# Side-chain swaps in a nanobody designed against pyroglutamyl-peptidase I

The target is pyroglutamyl-peptidase I from Micrococcales.

Target sequence: MSTILLTGFAPFDGAERNPSGDTVAAVASGYDGPHRLIAATLPVSFAGAAAHLHALVAEHGPDAVVATGLAGGSDRVAVERVGVNLMDARIPDNDGAQPIDVPSEPGGPAARFATLPVKRIVSVLEEEGIPARASLSAGSYVCNHVLYTALGASRPHVPTGFVHLP

Starting nanobody, numbered sequentially along the chain: QVQLQESGGGLVQAGGSLRLSCAASGSTFSVSDMGWYRQAPGKQRELLASISSDGGTTYADSVKDRFTISRDNAKNTVYLQINSLKPEDTAVYYCNSANIRIVGAGADYWGQGTQVTVSS

The predicted pose of the binder on its target:
Amino acid sequence: MSTILLTGFAPFDGAERNPSGDTVAAVASGYDGPHRLIAATLPVSFAGAAAHLHALVAEHGPDAVVATGLAGGSDRVAVERVGVNLMDARIPDNDGAQPIDVPSEPGGPAARFATLPVKRIVSVLEEEGIPARASLSAGSYVCNHVLYTALGASRPHVPTGFVHLP
Amino acid sequence: QVQLQESGGGLVQAGGSLRLSCAASGSTFSVSDMGWYRQAPGKQRELLASISSDGGTTYADSVKDRFTISRDNAKNTVYLQINSLKPEDTAVYYCNSANIRIVGAGADYWGQGTQVTVSS
């Protein structure tokens, strides 16, 4: 038995729903697999998402971490290869914070590579008829901050990454 | 690991009130949205009320004017005040996270609950 942490986001910017949070809830409702699945909805907040993520990792010690978020306007799944040590927000988050050119982790490395099997995931999705790609930029908003934070919080051998949903 | 302990149930006459308590352990309480649920015999568990970590509340239409959810983050505790009780409110009452689901193998997701029995 392995413990898997799967996250999505709460509604953002006055919206009533967020597809990533809805997707995570749907997976949890239908899951009857052999693993312990922790399905969580994160706030769309730089500080809040990081705090929730740290608390979940500390409490549950997951064996894999898959975070998800919406890529508005995208026509395919993007499996992210790298989180960068940067917060640079075009709009405020749900707590009103709008960091500009601020590191996600002062003093941390400039980037962290995802440890999910990114190319294999893309290949499997495309075999199933789901358009997908590997991506080198998760942006500089809350999604990237979650990816960078998750990679830092995870134990060294824990597959960790971020999937952007169309 | 989050552990949940419900209390405050009992036998009460129709029209009466009870205050249910839920003590939560673990490091995620202060960031969790919490909910109260109930399950009557032969029925599925239903969400009655939820409260976000910053205090925002929602209620099911069936209980909206009779039940009040609240939280005390310093004590890691969530409360449900249940007023004007009816026999159809008879159920086991549970608390749990409203934004975190633990499912699959080895999931010990729910506490024992607290029994509320409303006599006519």

All structures and binding effects here are computed rather than measured, and they may be mistaken.

## N99Q + V103W

In the binder's CDR3, N99 forms a backbone hydrogen bond with target T41. Binder V103 forms one with target L37 and rests against A28, Y31 and L37. According to the prediction, N99Q + V103W makes the binder far worse at holding the target than the baseline, here the starting design. No reliable pose emerges. Tryptophan may be too bulky for the site, but either swap could be responsible.

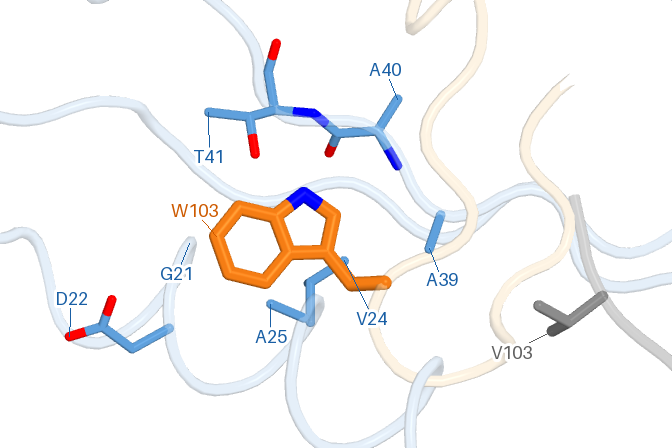
V103W overlaid on the baseline pose near target V24, A25 and A39, with the old side chain gray, the new one orange and target residues blue. These views use one predicted model apiece and draw its polar contacts as dashes; a bond that most other predictions lack is treated as absent in the text.

## N99T

Binder N99, the backbone partner of target T41, now changes alone. Computed binding is weaker with N99T. Threonine keeps the hydrogen bond and adds side-chain contact with T41, so the contacts do not explain the loss.

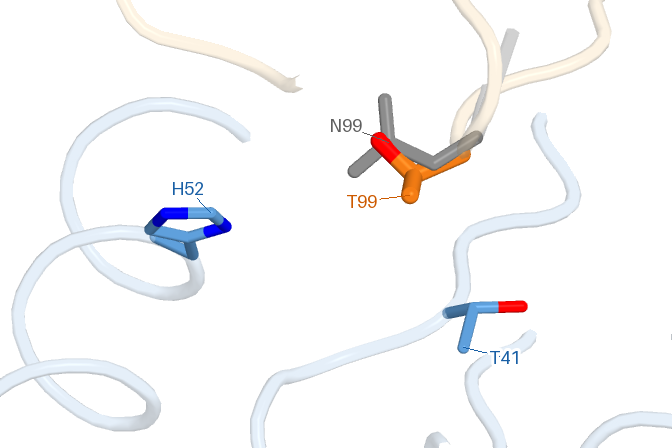
N99T with target T41 and H52.

## I102W + A105N

Binder I102 lies against target R36 and I38. Binder A105 touches target M1 and P34 and bonds to the backbone of H35. Against the target, the I102W + A105N form is predicted to perform far worse than the baseline. The complex has no dependable pose. Both residues grow, which may disturb the close approach of the two backbones, though their effects cannot be separated.

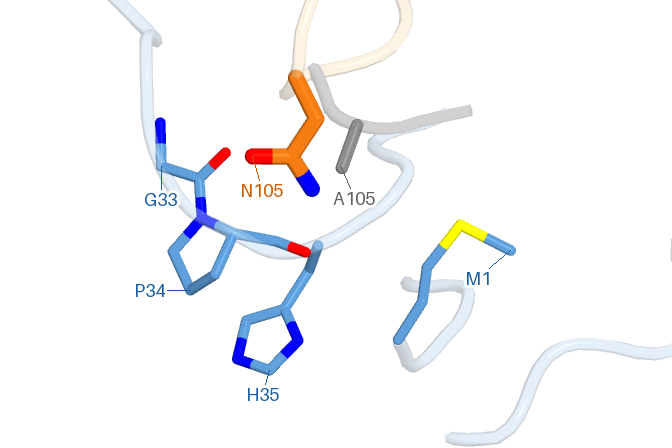
A105N overlaid on the baseline pose beside target M1, G33, P34 and H35.

## V31S + G106I

Binder V31, in CDR1, contacts the target's helical H52 and hydrogen-bonds to it through the backbone. Binder G106 grazes target M1 and R36. The prediction makes this variant much poorer at holding the target, with no convincing pose. Lost nonpolar surface at 31 and added bulk at 106 are both plausible causes.

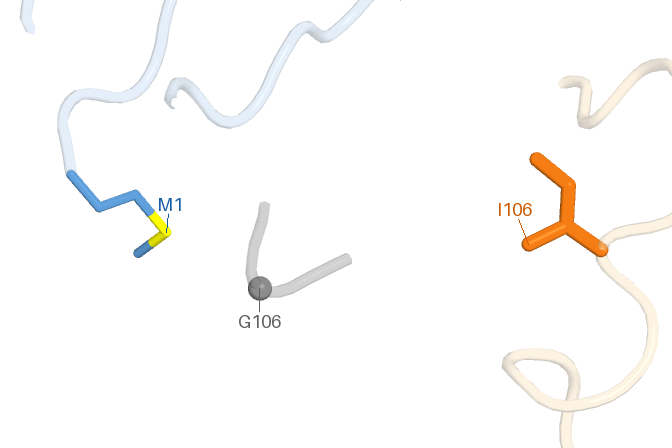
G106I overlaid on the baseline pose near target M1.

## V103Y

Binder V103, nestled against target A28, Y31 and L37, is the only residue replaced. Modelled binding is far weaker with V103Y, and the binder cannot be placed with confidence. One aromatic swap here is thus enough to lose the pose, probably because the ring does not fit while the backbone pairs with L37.

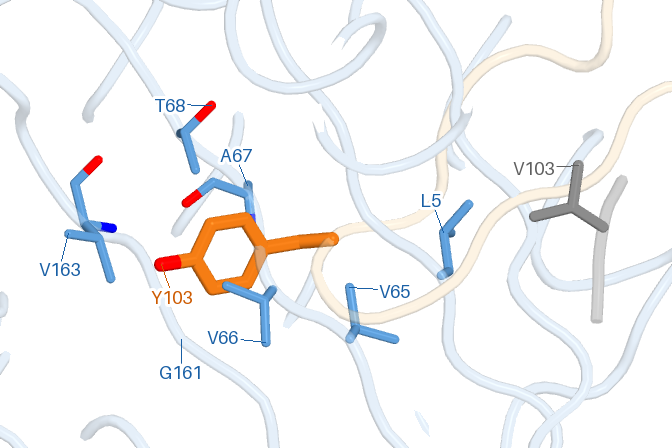
V103Y overlaid on the baseline pose among target L5, V65, A67 and V163.

## R101G + A105M

Binder R101 pairs its backbone with target A39, while binder A105 sits by target M1, P34 and H35. The R101G + A105M form is expected to fall far below the baseline. No trustworthy pose is found. Glycine could loosen the paired segment and methionine could crowd its end, but neither effect is isolated.

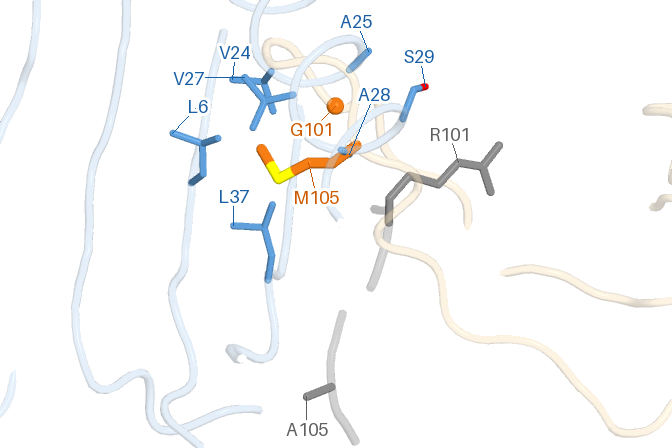
R101G + A105M overlaid on the baseline pose, with target V24, A28, S29 and L37.

## V103A

This swap trims binder V103, the neighbor of target A28, Y31 and L37. According to the prediction, V103A leaves the binder about as good at holding the target. Alanine gives up packing against L37 but keeps the backbone bond and the other two contacts. The site apparently tolerates a smaller residue much more readily than a large one. The baseline retains valine.

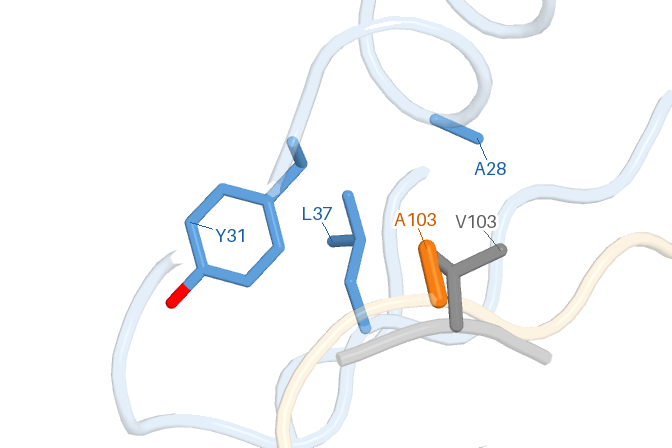
V103A with target A28, Y31 and L37.

## R101S

Binder R101, whose only steady contact is its backbone bond to target A39, changes alone. Computed binding is far weaker with R101S, and no reliable pose remains. Serine could make the same bond, so the contacts leave this unexplained. Arginine may support the extended shape of the loop better than either serine or glycine.

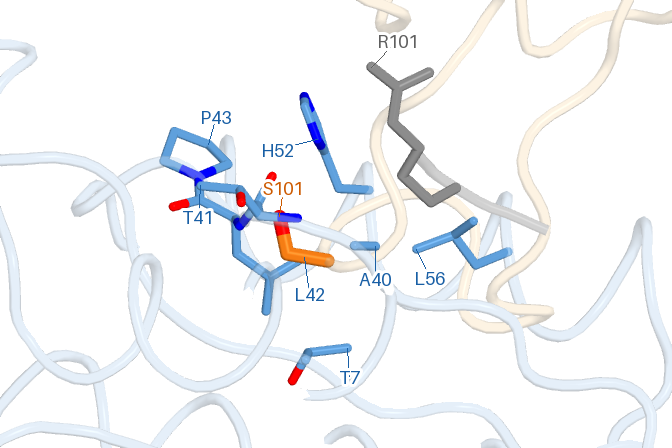
R101S overlaid on the baseline pose near target A40, T41, H52 and L56.

## T28V

Binder T28, in CDR1, lies on the target helix at A55, L56 and E59. The T28V form is predicted to perform on a par with the baseline. Valine keeps A55 and E59 but not L56, and binder A105 loses contact with target P34. The similar shapes of valine and threonine suggest that size matters more than the hydroxyl. The swap is not carried forward.

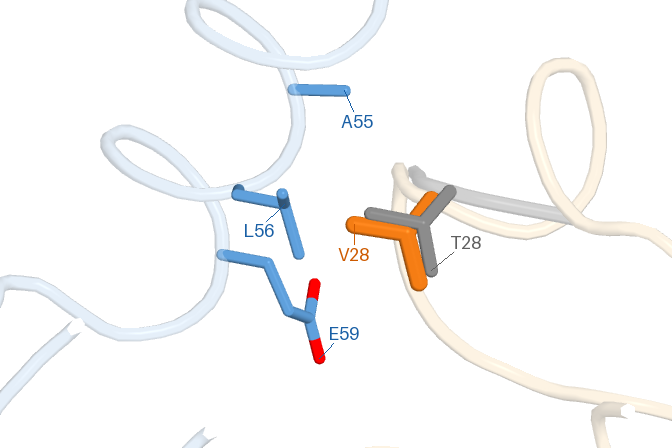
T28V with target A55, L56 and E59.

## G106S

Binder G106 only brushes target M1 and R36. In the prediction, G106S makes the binder worse at holding the target. Serine finds no steady partner, and binder A105 no longer rests on target P34. T28V loses that contact without penalty, so it is an incomplete explanation, and serine may simply suit this part of the loop poorly.

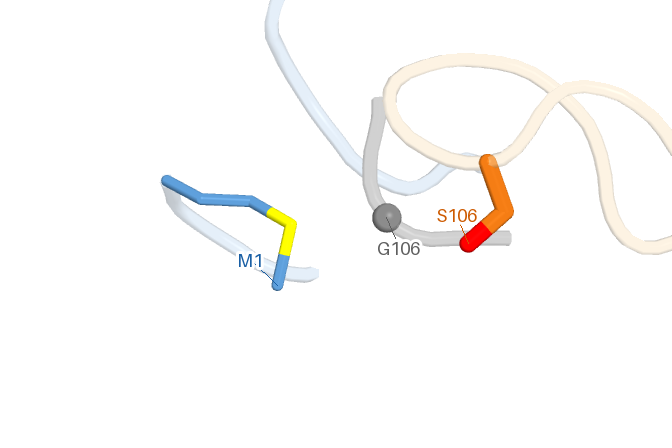
G106S near target M1.

## G26N + T28P

Binder G26 lightly touches target E59, and binder T28 packs against target A55, L56 and E59. Binding is computed to weaken with G26N + T28P. N26 has no steady contact, P28 only skims E59, and binder S27 loses a hydrogen bond to E59. CDR1 seems to ease off the helix, perhaps because one or both swaps restrict its backbone.

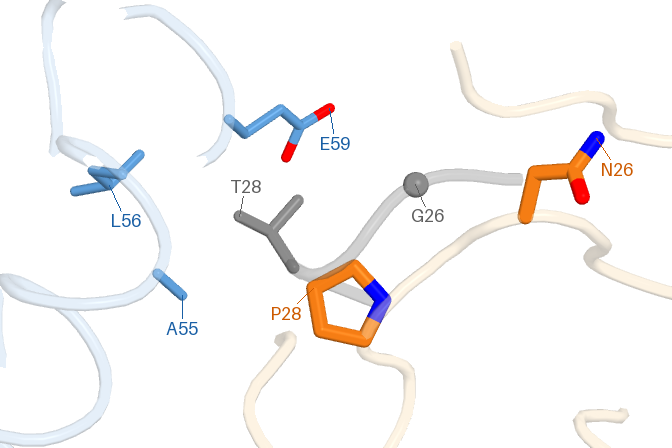
G26N + T28P with target A55, L56 and E59.

## A105S

Binder A105 contacts target M1 and P34 and bonds to the H35 backbone. The A105S form is predicted to match the baseline. Serine keeps both packing contacts, while its backbone bond shifts to target G33. Either small residue appears to fit, and alanine stays.

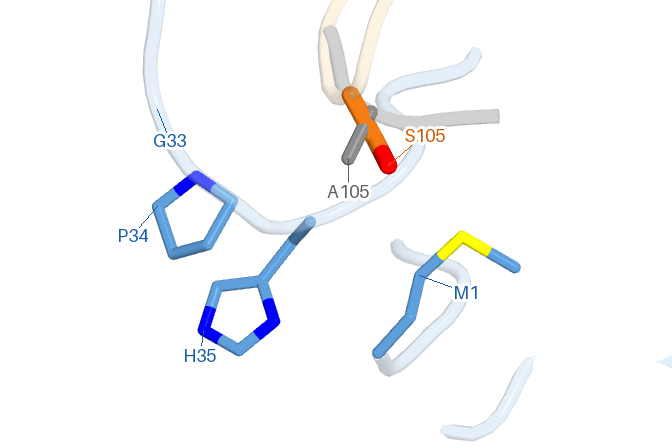
A105S with target M1, G33, P34 and H35.

## T58N + A98L

Neither binder T58, in CDR2, nor binder A98, at the base of CDR3, steadily contacts the target. According to the prediction, T58N + A98L makes the binder better at holding the target. The new residues also stay clear of it, but binder A105 gains a backbone bond to target G33 and loses its packing on P34. The benefit may be indirect, through the shape of the loops, and cannot be assigned to either swap. Both enter the baseline.

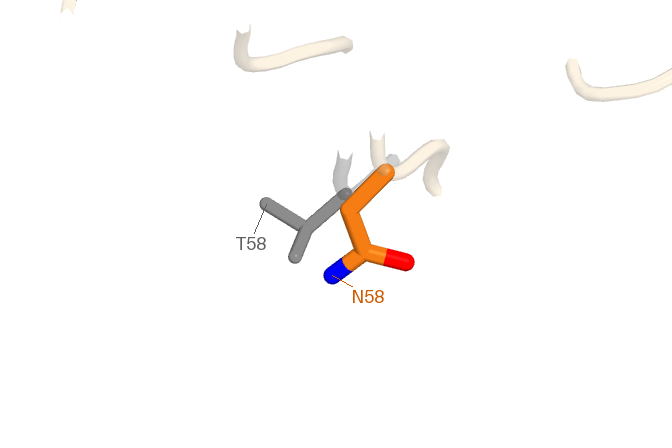
T58N, with no target residue close enough to be drawn.

## T28R

Binder T28 sits against the target helix around A55 and E59. Computed binding is far weaker with T28R than for the new baseline. Arginine makes only glancing contact with both residues and forms no salt bridge with E59. Binder R101 gains a hydrogen bond to target S29, while binder A105 loses its bond to target G33. The long side chain probably cannot settle where compact threonine or valine does, despite the nearby negative charge.

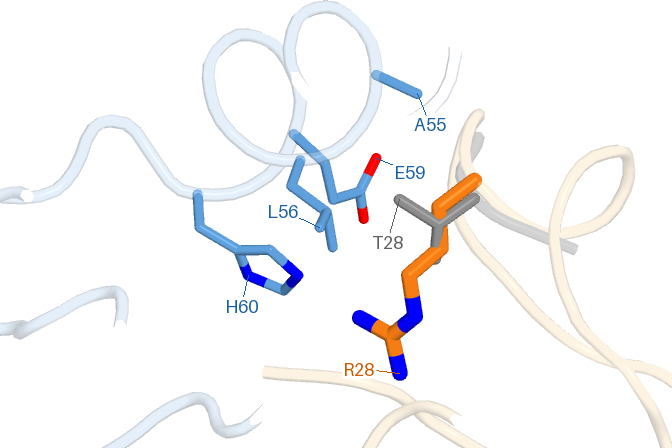
T28R with target A55, L56, E59 and H60.

## V31L

In the current baseline, binder V31 rests on target H52. The V31L form is predicted to outperform that baseline. Leucine keeps this contact and restores the backbone hydrogen bond to H52 seen in the starting design. Binder Y109 now lies against target R36, while binder T28 loses target L56. The longer nonpolar side chain may seat CDR1 better against the histidine ring. V31L is carried forward.

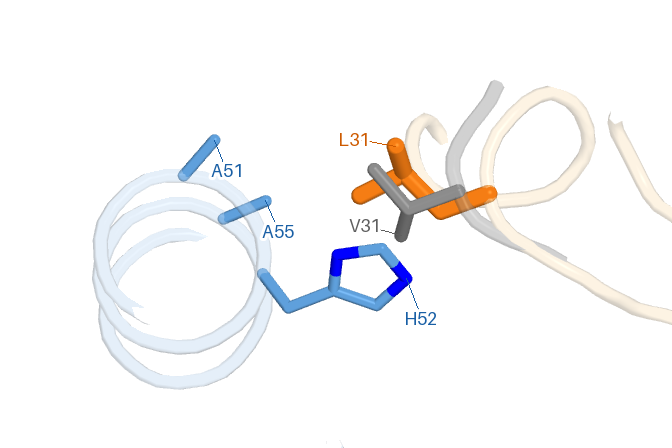
V31L with target A51, H52 and A55.

## I100G

Binder I100 makes a hydrophobic contact with target L56. The prediction leaves I100G far worse at holding the target, without a credible pose. Glycine removes that side chain and adds flexibility within the paired segment of CDR3, and both changes probably contribute.

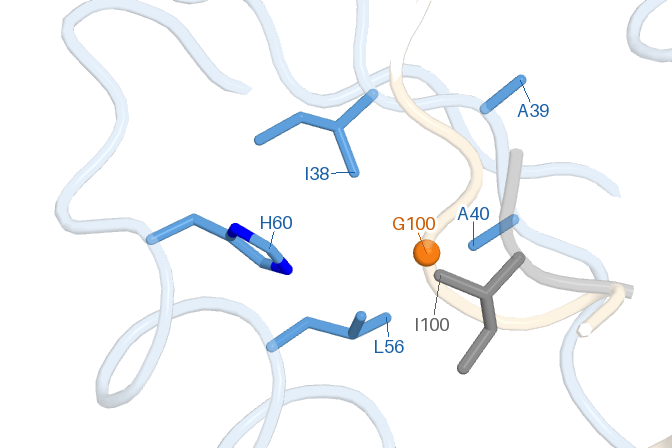
I100G overlaid on the baseline pose near target I38, A40, L56 and H60.

## G106A

Binder G106 now just grazes target G33. Computed binding is essentially unaltered by G106A. Alanine keeps the same faint contact, so a methyl group seems tolerated in this baseline without adding anything. Glycine is retained.

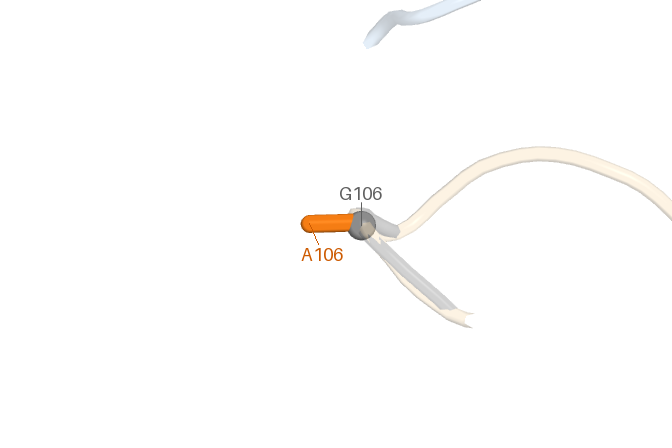
G106A, with no target residue close enough to be drawn.

## The best design and what the target favors

The best design carries V31L + T58N + A98L. It is predicted to bind far better than the starting nanobody, and its modelled interface is confident.

Final sequence: QVQLQESGGGLVQAGGSLRLSCAASGSTFSLSDMGWYRQAPGKQRELLASISSDGGTNYADSVKDRFTISRDNAKNTVYLQINSLKPEDTAVYYCNSLNIRIVGAGADYWGQGTQVTVSS

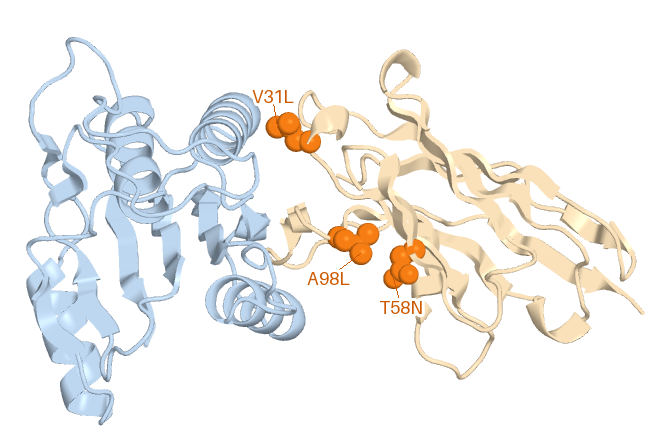
The final complex, with the target pale blue, the binder pale orange and the side chains that differ from the start as orange spheres.

The predictions favor a CDR3 that runs along the target's strand. Binder N99, R101 and V103 pair their backbones with target T41, A39 and L37, and binder A105 bonds to G33 and H35 in the adjoining loop. Side chains matter even where the contact is through the backbone: asparagine is preferred to threonine at binder position 99, and arginine strongly to serine at 101. Binder I100 supplies nonpolar contact with target L56, I102 covers target R36 and I38, and Y109 also meets R36. Small residues suit binder positions 103 (valine or alanine), 105 (alanine or serine) and 106 (glycine or alanine).

On the target helix, the predictions favor binder S27 hydrogen-bonded to E59, a compact threonine or valine at binder position 28 against A55 and E59, and leucine at 31 against H52. Away from the interface, binder N58 and L98 are favored as a pair.

The clearest binder swaps to avoid are an aromatic ring at 103, glycine at 100, serine at 101 and arginine at 28, with smaller predicted penalties for threonine at 99 and serine at 106. Larger residues at 102 and 105, isoleucine at 106, serine at 31 and G26N + T28P are also suspect, although each appears only in combination.